The target is a transcriptional regulator from the Bacillus cereus group, or possibly one domain of it.

Target sequence: MINNNALLTLDVNLQLDIQKETIIKNGLQLSLSRIQFKLLFYLVCNKKVPISSEELIQYAWGKNDYITKDELYVYICRLRKRIEDDFKNPKLLLSIRRVGYMYYPPQFVELNSKI

Starting binder, a 79-residue minibinder: NNESAKQKREKKFVQLVITFIQMRIARLKKEMKEGGGNSKEQEEILQFLEKILQMLQNSSTETAVEIALQFLEELFKLQ

Backbone model:
């Protein structure tokens, strides 16, 4: 029962399994590191909302004076390589200049704006 | 038969959702403090999030997993 409700659709042929901390891309299951998973989960749960680098670092690493924006960028690049069709031209995991990052879903992915 | 591994996974999942809700509450309170928008709707959302947080923190792991999944369904309209 619980596992049946643990898949989030992020794009055509792309799902996130929130309990296994894996993605399923074109039928292939790929694992994520704990940090990669937390970053992706937070961005996905905040669909279409630019999230600051500071907020992302706080969610993924907790309060941590040692994690830099450059380190966050490395993890974002690793995520793009796993989820984007072309990591050099991302369409899902966007950089928002002077702010941070945003998950931008395809139009068929529903949003609950009230929460 | 992997009950210990299952319990670890479930506790991690519940904590993931708890932390998300805590940060969402903090952001919402900041927005409400800075004014603008529909304060009645914001208050209702805040009360809902705080209620869910309390339930997650005060329930057995098994019950908390069910609550967390239902919360995510509401967030994403999962079936």
């Amino acid at each position: 029962m619980i596992n049946n409700n643990a898949l989030l659709t992020l794009d055509v042929n792309l799902q996130l399994d929130i309990q296994k901390e894996t993605i399923i891309k074109n039928g292939l299951q790929l694992s994520l590191s704990r940090i990669q998973f937390k970053l992706l989960f937070y961005l996905v749960c905040n669909k279409k909302v630019p999230i600051s680098s500071e907020e992302l670092i706080q969610y993924a690493w907790g309060k941590n004076d040692y994690i830099t924006k450059d380190e966050l960028y490395v993890y974002i690049c690793r995520l793009r390589k796993r989820i984007e069709d072309d990591f050099k031209n991302p369409k899902l995991l966007l950089s928002i200049r002077r702010v941070g990052y945003m998950y931008y879903p395809p139009q068929f992915v529903e949003l609950n704006s009230k929460i | 038969n992997n009950e210990s591994a299952k319990q670890k996974r479930e506790k991690k999942f519940v904590q993931l959702v708890i932390t998300f809700i805590q940060m969402r509450i903090a952001r919402l309170k900041k927005e409400m403090k800075e004014g603008g928008g529909n304060s009645k709707e914001q208050e209702e959302i805040l009360q809902f999030l705080e209620k869910i947080l309390q339930m997650l923190q005060n329930s057995s792991t098994e019950t908390a997993v069910e609550i967390a999944l239902q919360f995510l369904e509401e967030l994403f309209k999962l079936q």

The site is a largely helical surface carrying target F37, F41, Y42, C45 and Y59, with I18 and Q19 in a nearby loop and polar N46, E55 and Q58 alongside. The binder meets it with helices 1 and 3. Structures and binding changes alike come from a computational model, not from measurement. Each design mutates the running best, initially the starting binder.

Against the running best, V17→T/M23→L likely loses on binding by a wide margin. In helix 1, binder V17 only grazes target F41, while M23 lies against target Y42, E55, Q58 and Y59. The mutant has no reliably modelled pose, so its contacts cannot tell us which mutation matters.

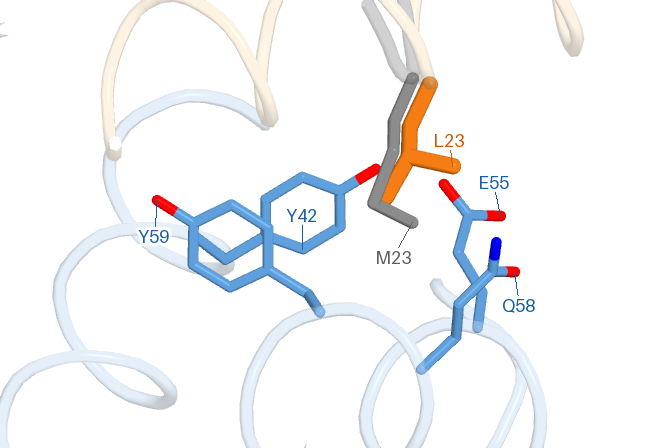
M23→L near target Y42, E55, Q58 and Y59, with the old side chain gray, the new one orange and target residues blue. In every panel, a dashed line is a polar contact in that particular model; only those that persist from model to model count as bonds in the text.

What T19→D/F76→M does, in the model, is boost binding. Binder position 19 stays against target Y59. In helix 3, M76 keeps target C45 and exchanges L8 and V44 for K47. Binder F20 gains target F41 and Y59, and binder L69 gains target A6, while contacts with the target's tail fall away. Flexible methionine may let the helices settle better, though neither mutation is isolated. Both are carried forward.

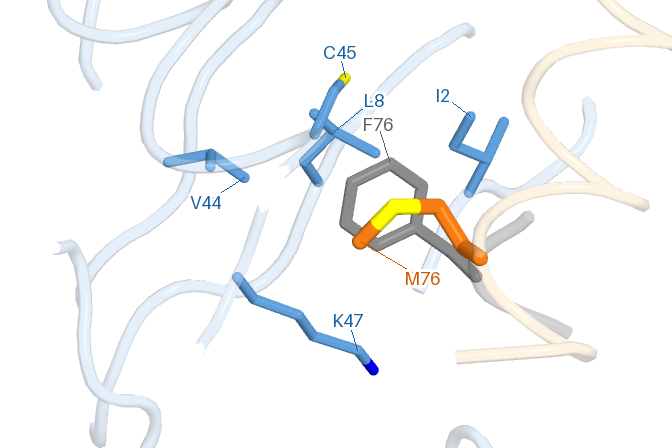
F76→M near target L8, V44, C45 and K47.

If L16→F/L69→Q/M76→D is tested, it should come out far behind the running best. Binder F16 spreads onto target E21, R34 and K38 but no longer packs against Y59. Binder Q69 leaves target A6, and D76 trades packing for a salt bridge with target K47. Binder F20 also loses target F41 and Y59, suggesting that the new contacts come at the expense of central packing.

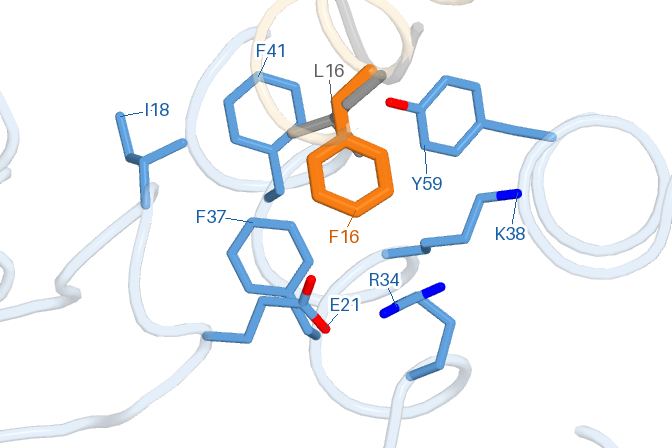
L16→F near target E21, R34, F37, K38, F41 and Y59.

Against the running best, K12→R/M23→L/R24→M likely loses heavily on binding. Binder R12 pairs with target E21 but sits near the like charge of R34. Binder L23 no longer reaches target E55, and M24 cannot make arginine's hydrogen bond to target N46. Binder R27 loses its bond to that asparagine too, so a weakened polar edge is a plausible cause.

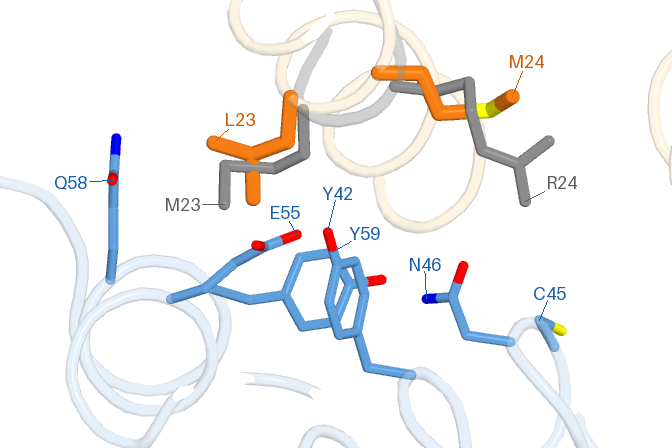
M23→L/R24→M near target Y42, N46, E55, Q58 and Y59.

What E10→Y/D19→Q/L75→V does, by prediction, is sharply reduce binding. Binder Y10 finds target I2, and binder Q19 adds hydrogen bonds to target K38 and the backbone of Q58 and Y59. Position 75 stays marginal. Binder L69 and Q79 lose their holds on target A6 and K47, respectively, which may outweigh the added bonds.

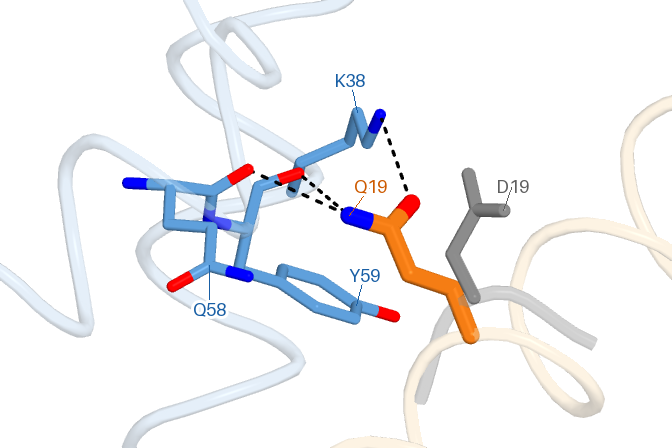
D19→Q near target K38, Q58 and Y59.

If L69→E/E73→K is tested, it should come out behind the running best. Binder position 69 moves from target A6 to I2, while 73 makes no lasting contact with either charge. A carboxylate probably suits the small nonpolar alanine less well than leucine does.

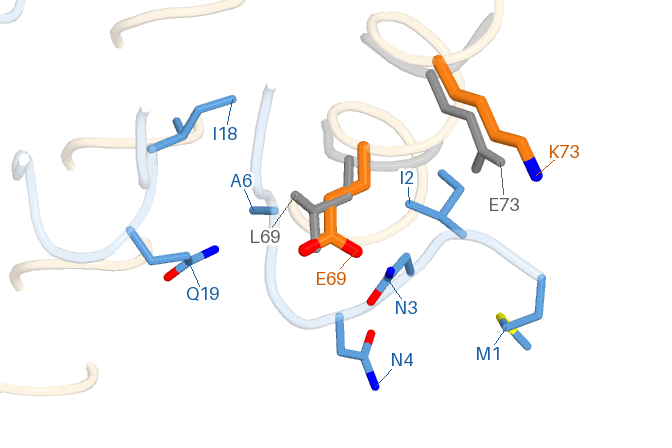
L69→E/E73→K near target I2, N3, A6, I18 and Q19.

Against the running best, E73→K/L78→M likely ties on binding and is not kept. Binder K73 just brushes target N5 and position 78 stays off the interface, though binder M76 slips from target C45. With E73→K tolerated here, L69→E becomes the likelier cause of the previous loss.

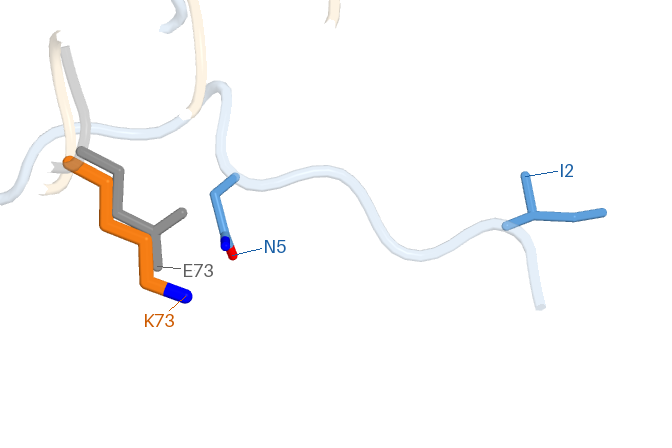
E73→K near target I2 and N5.

What F13→V/M23→L does, in the model, is reduce binding. Binder V13 still touches target I18 and Q19, with less surface to offer. Binder L23 again misses target E55, F20 loses target F41 and Y59, and R24 loses target N46. Shorter, branched side chains may seat helix 1 less well.

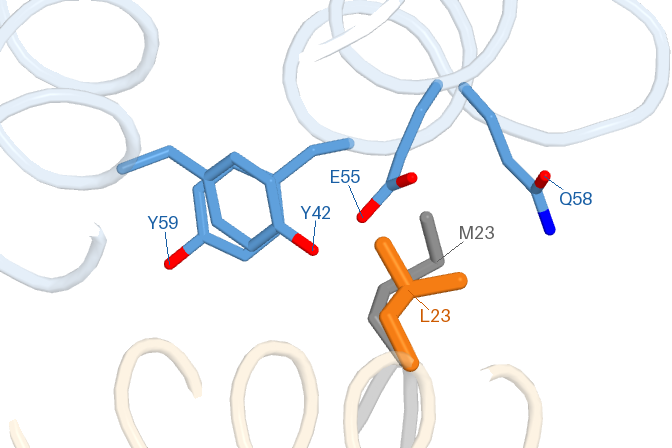
M23→L near target Y42, E55, Q58 and Y59.

If K12→N/F20→Y/L72→R is tested, it should come out far behind the running best. Beforehand, binder K12 touches target R34, F20 sits among target F41, Y42, C45, N46 and Y59, and L72 rests on target F41. No trustworthy pose emerges afterward. Putting a hydroxyl and a charge into this mostly nonpolar patch could be costly, but that is only an inference.

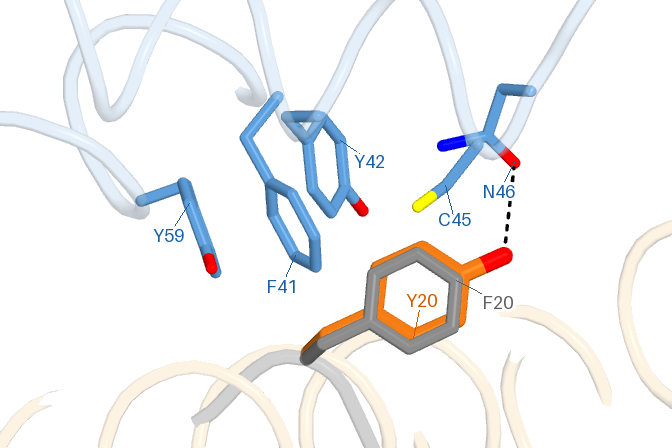
F20→Y near target F41, Y42, C45, N46 and Y59.

Against the running best, L16→M/K77→E/Q79→R likely loses a great deal of binding. Binder M16 keeps target F37 and F41 and the backbone bond to Y59 but, like F16, stops packing on that tyrosine. Binder E77 makes only glancing contacts. Binder R79 turns to target E110, giving up hydrogen bonds to C45 and K47, and binder R24 loses target N46. Any of these losses could contribute.

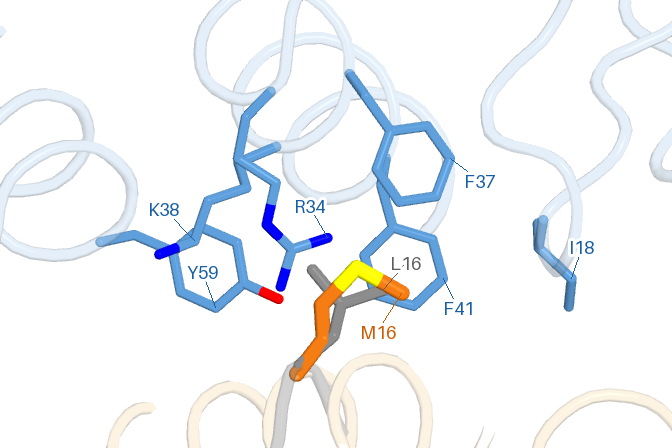
L16→M near target F37, F41 and Y59.

What D19→N/M23→A/Q79→N does, by prediction, is greatly reduce binding. Binder N19 hardly meets target Y59, A23 retains only target Y42, and N79 loses steady contact altogether. Binder R24 also lets go of target N46. Side-chain reach seems to matter at 23 and 79, since even keeping the amide at 79 does not preserve its bonds.

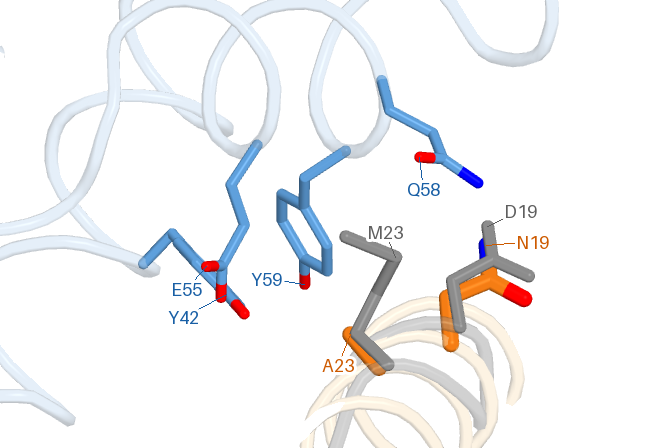
M23→A/D19→N near target Y42, E55, Q58 and Y59.

If E73→K/K77→A is tested, it should come out level with the running best, which stays. Neither helix 3 position holds the target before or after, consistent with their tolerance of changes in charge.

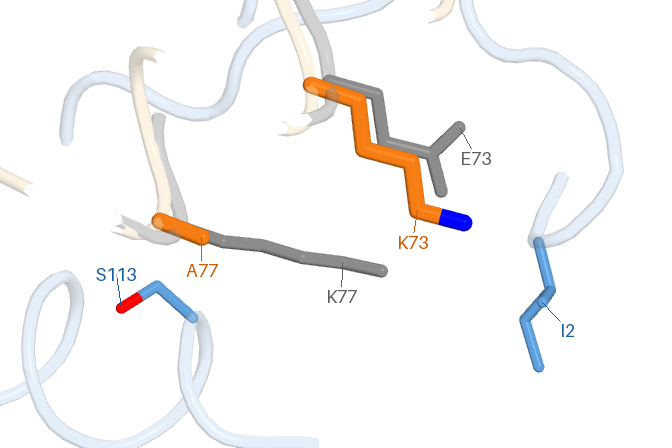
E73→K/K77→A near target I2 and S113.

Against the running best, R9→Y/L72→I/K77→Q likely ties on binding and is set aside. Binder I72 adds target L8, I18 and C45 to F41, and M76 gains target V44. Binder Y9 and Q77 make no lasting contact, and R24 loses target N46. The gains and losses may cancel; a wider nonpolar footprint brings no predicted advantage here.

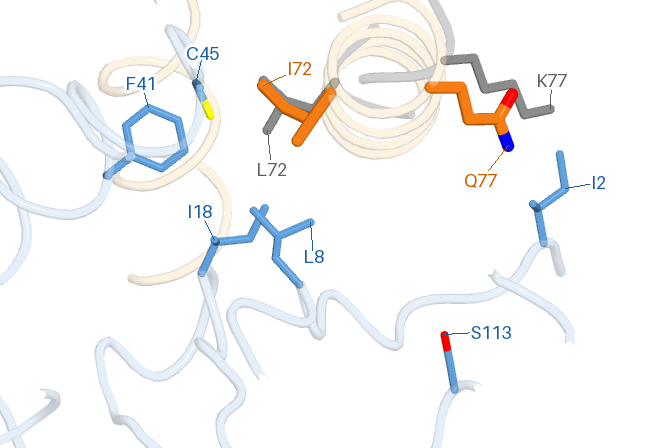
L72→I/K77→Q near target L8, I18, F41 and C45.

What M55→Q/N58→T/S59→K does, in the model, is boost binding. These binder positions, in helix 2 and the following loop, have no steady target contact before or after, so contacts do not explain the gain. An effect on the binder's own fold is possible. All three mutations are carried forward.

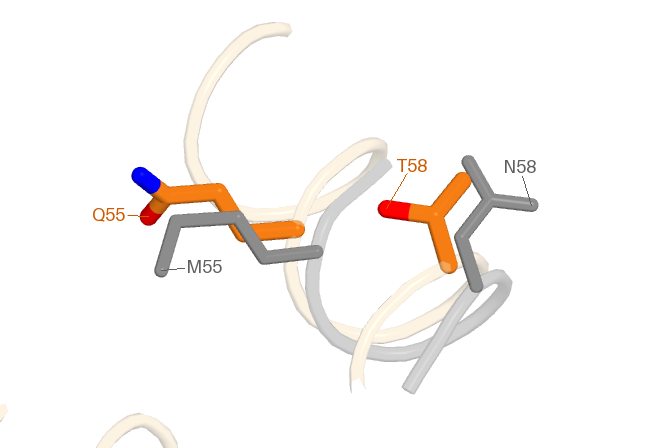
M55→Q/N58→T, with no target residue close enough to draw.

If F13→L/V17→T/M23→L is tested, it should come out far behind the running best. Binder L13 keeps target I18 and Q19, and T17 stays off the target. Binder L23 loses target E55 and Q58, while F20 loses target F41 and Y59. Every design with M23→L so far falls behind, which suggests that methionine's long, unbranched chain fits better, though the mutation never appears alone.

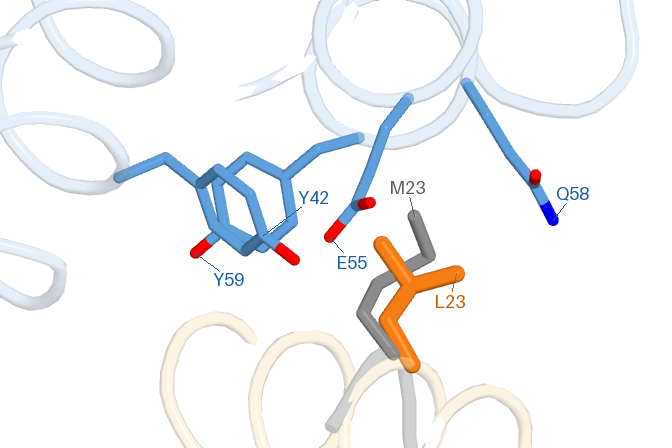
M23→L near target Y42, E55, Q58 and Y59.

Against the running best, K12→R/F20→A likely loses on binding. Binder R12 reproduces lysine's contacts with target E21 and R34. Binder A20 keeps target Y42 and Y59 but loses F41, C45 and N46, and binder R24 loses its bond to target N46. The space left by the missing ring is the more probable cause.

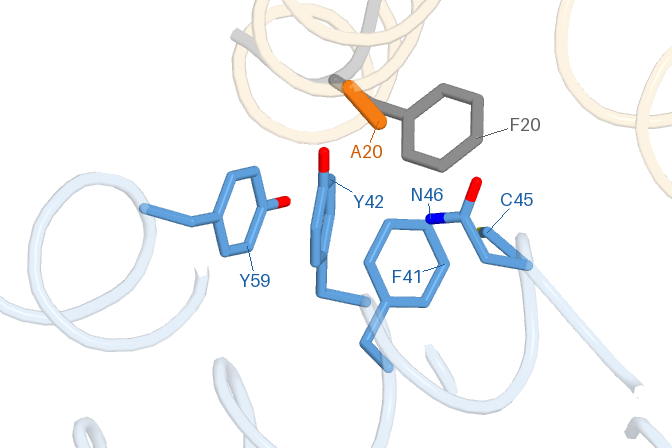
F20→A near target F41, Y42, C45, N46 and Y59.

What F13→L/A26→K/L69→E does, by prediction, is strongly reduce binding. Binder L13 only skims target I18, E69 leaves target N3 and A6, and F20 loses target F41. Binder K26 gains a hydrogen bond to target Q58 and D19 a salt bridge with target K38, but these apparently cannot make up for the lost packing.

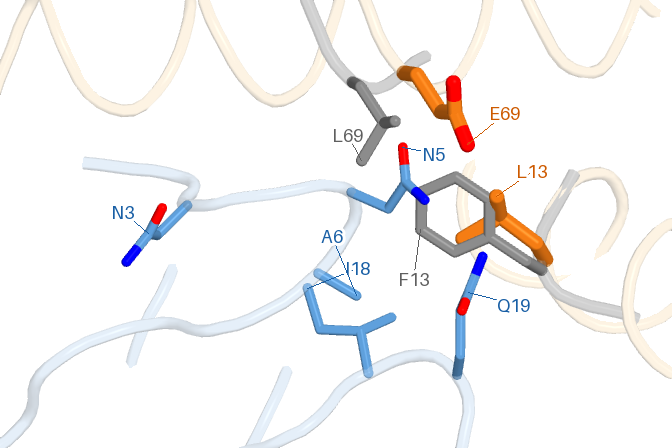
L69→E/F13→L near target N3, A6, I18 and Q19.

If F13→L/L69→E/L78→M is tested, it should come out behind the running best. Binder L13 keeps target I18 and Q19 this time, and M78 stays clear of the target. Binder E69 swaps packing on target N3 and A6 for a hydrogen bond to target Q19, while binder R27 loses target N46. Again, a polar partner seems a poor substitute for leucine's packing.

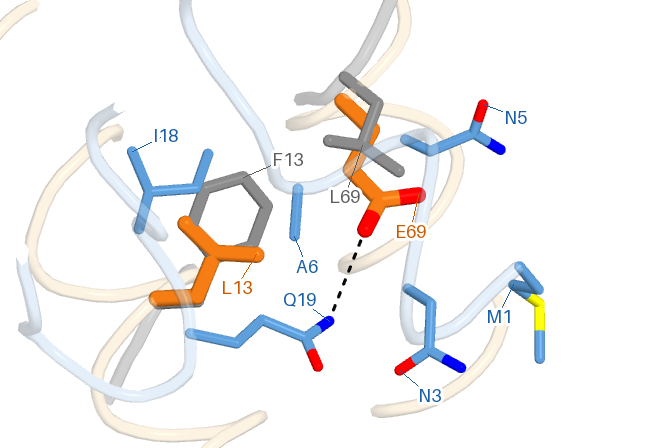
L69→E/F13→L near target N3, A6, I18 and Q19.

The best design overall carries T19→D/M55→Q/N58→T/S59→K/F76→M. It is predicted to bind far better than the starting binder, with a confidently modelled interface.

Final sequence: NNESAKQKREKKFVQLVIDFIQMRIARLKKEMKEGGGNSKEQEEILQFLEKILQQLQTKSTETAVEIALQFLEELMKLQ

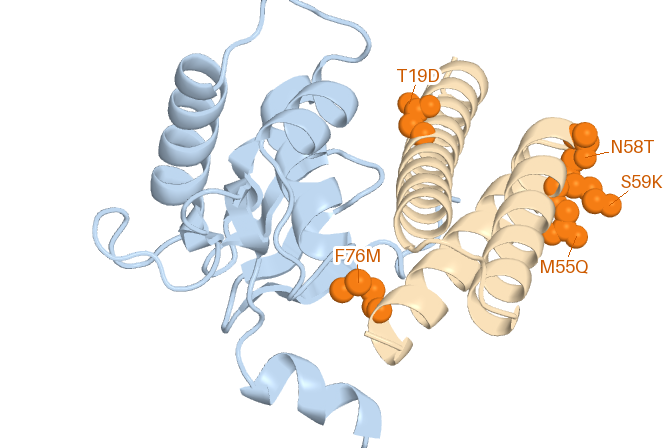
The whole final complex, with the target pale blue, the binder pale orange and side chains that differ from the start as orange spheres.

The predictions favor a nonpolar center on binder helix 1: leucine at 16 against target F37, F41 and Y59, phenylalanine at 20 among target F41, Y42, C45 and Y59, and methionine at 23 reaching across target Y42, E55, Q58 and Y59. Around it, they favor phenylalanine at 13 by the target's I18 loop, leucine at 69 on target A6, leucine or isoleucine at 72 on target F41, and methionine at 76 by target C45, retained together with aspartate at 19.

At the edges, the favored design uses long polar side chains: binder K12 pairs with target E21, R24 and R27 bond to target N46, R27 also pairs with target E55, and Q79 bonds to the backbone of target C45. Binder positions 73, 77 and 78 look tolerant. Because the mutations come in groups, individual preferences remain inferences, but the predictions argue against shortening 13, 20, 23 or 79, placing charge at 69, 72 or 76, and giving up close packing for extra polar bonds.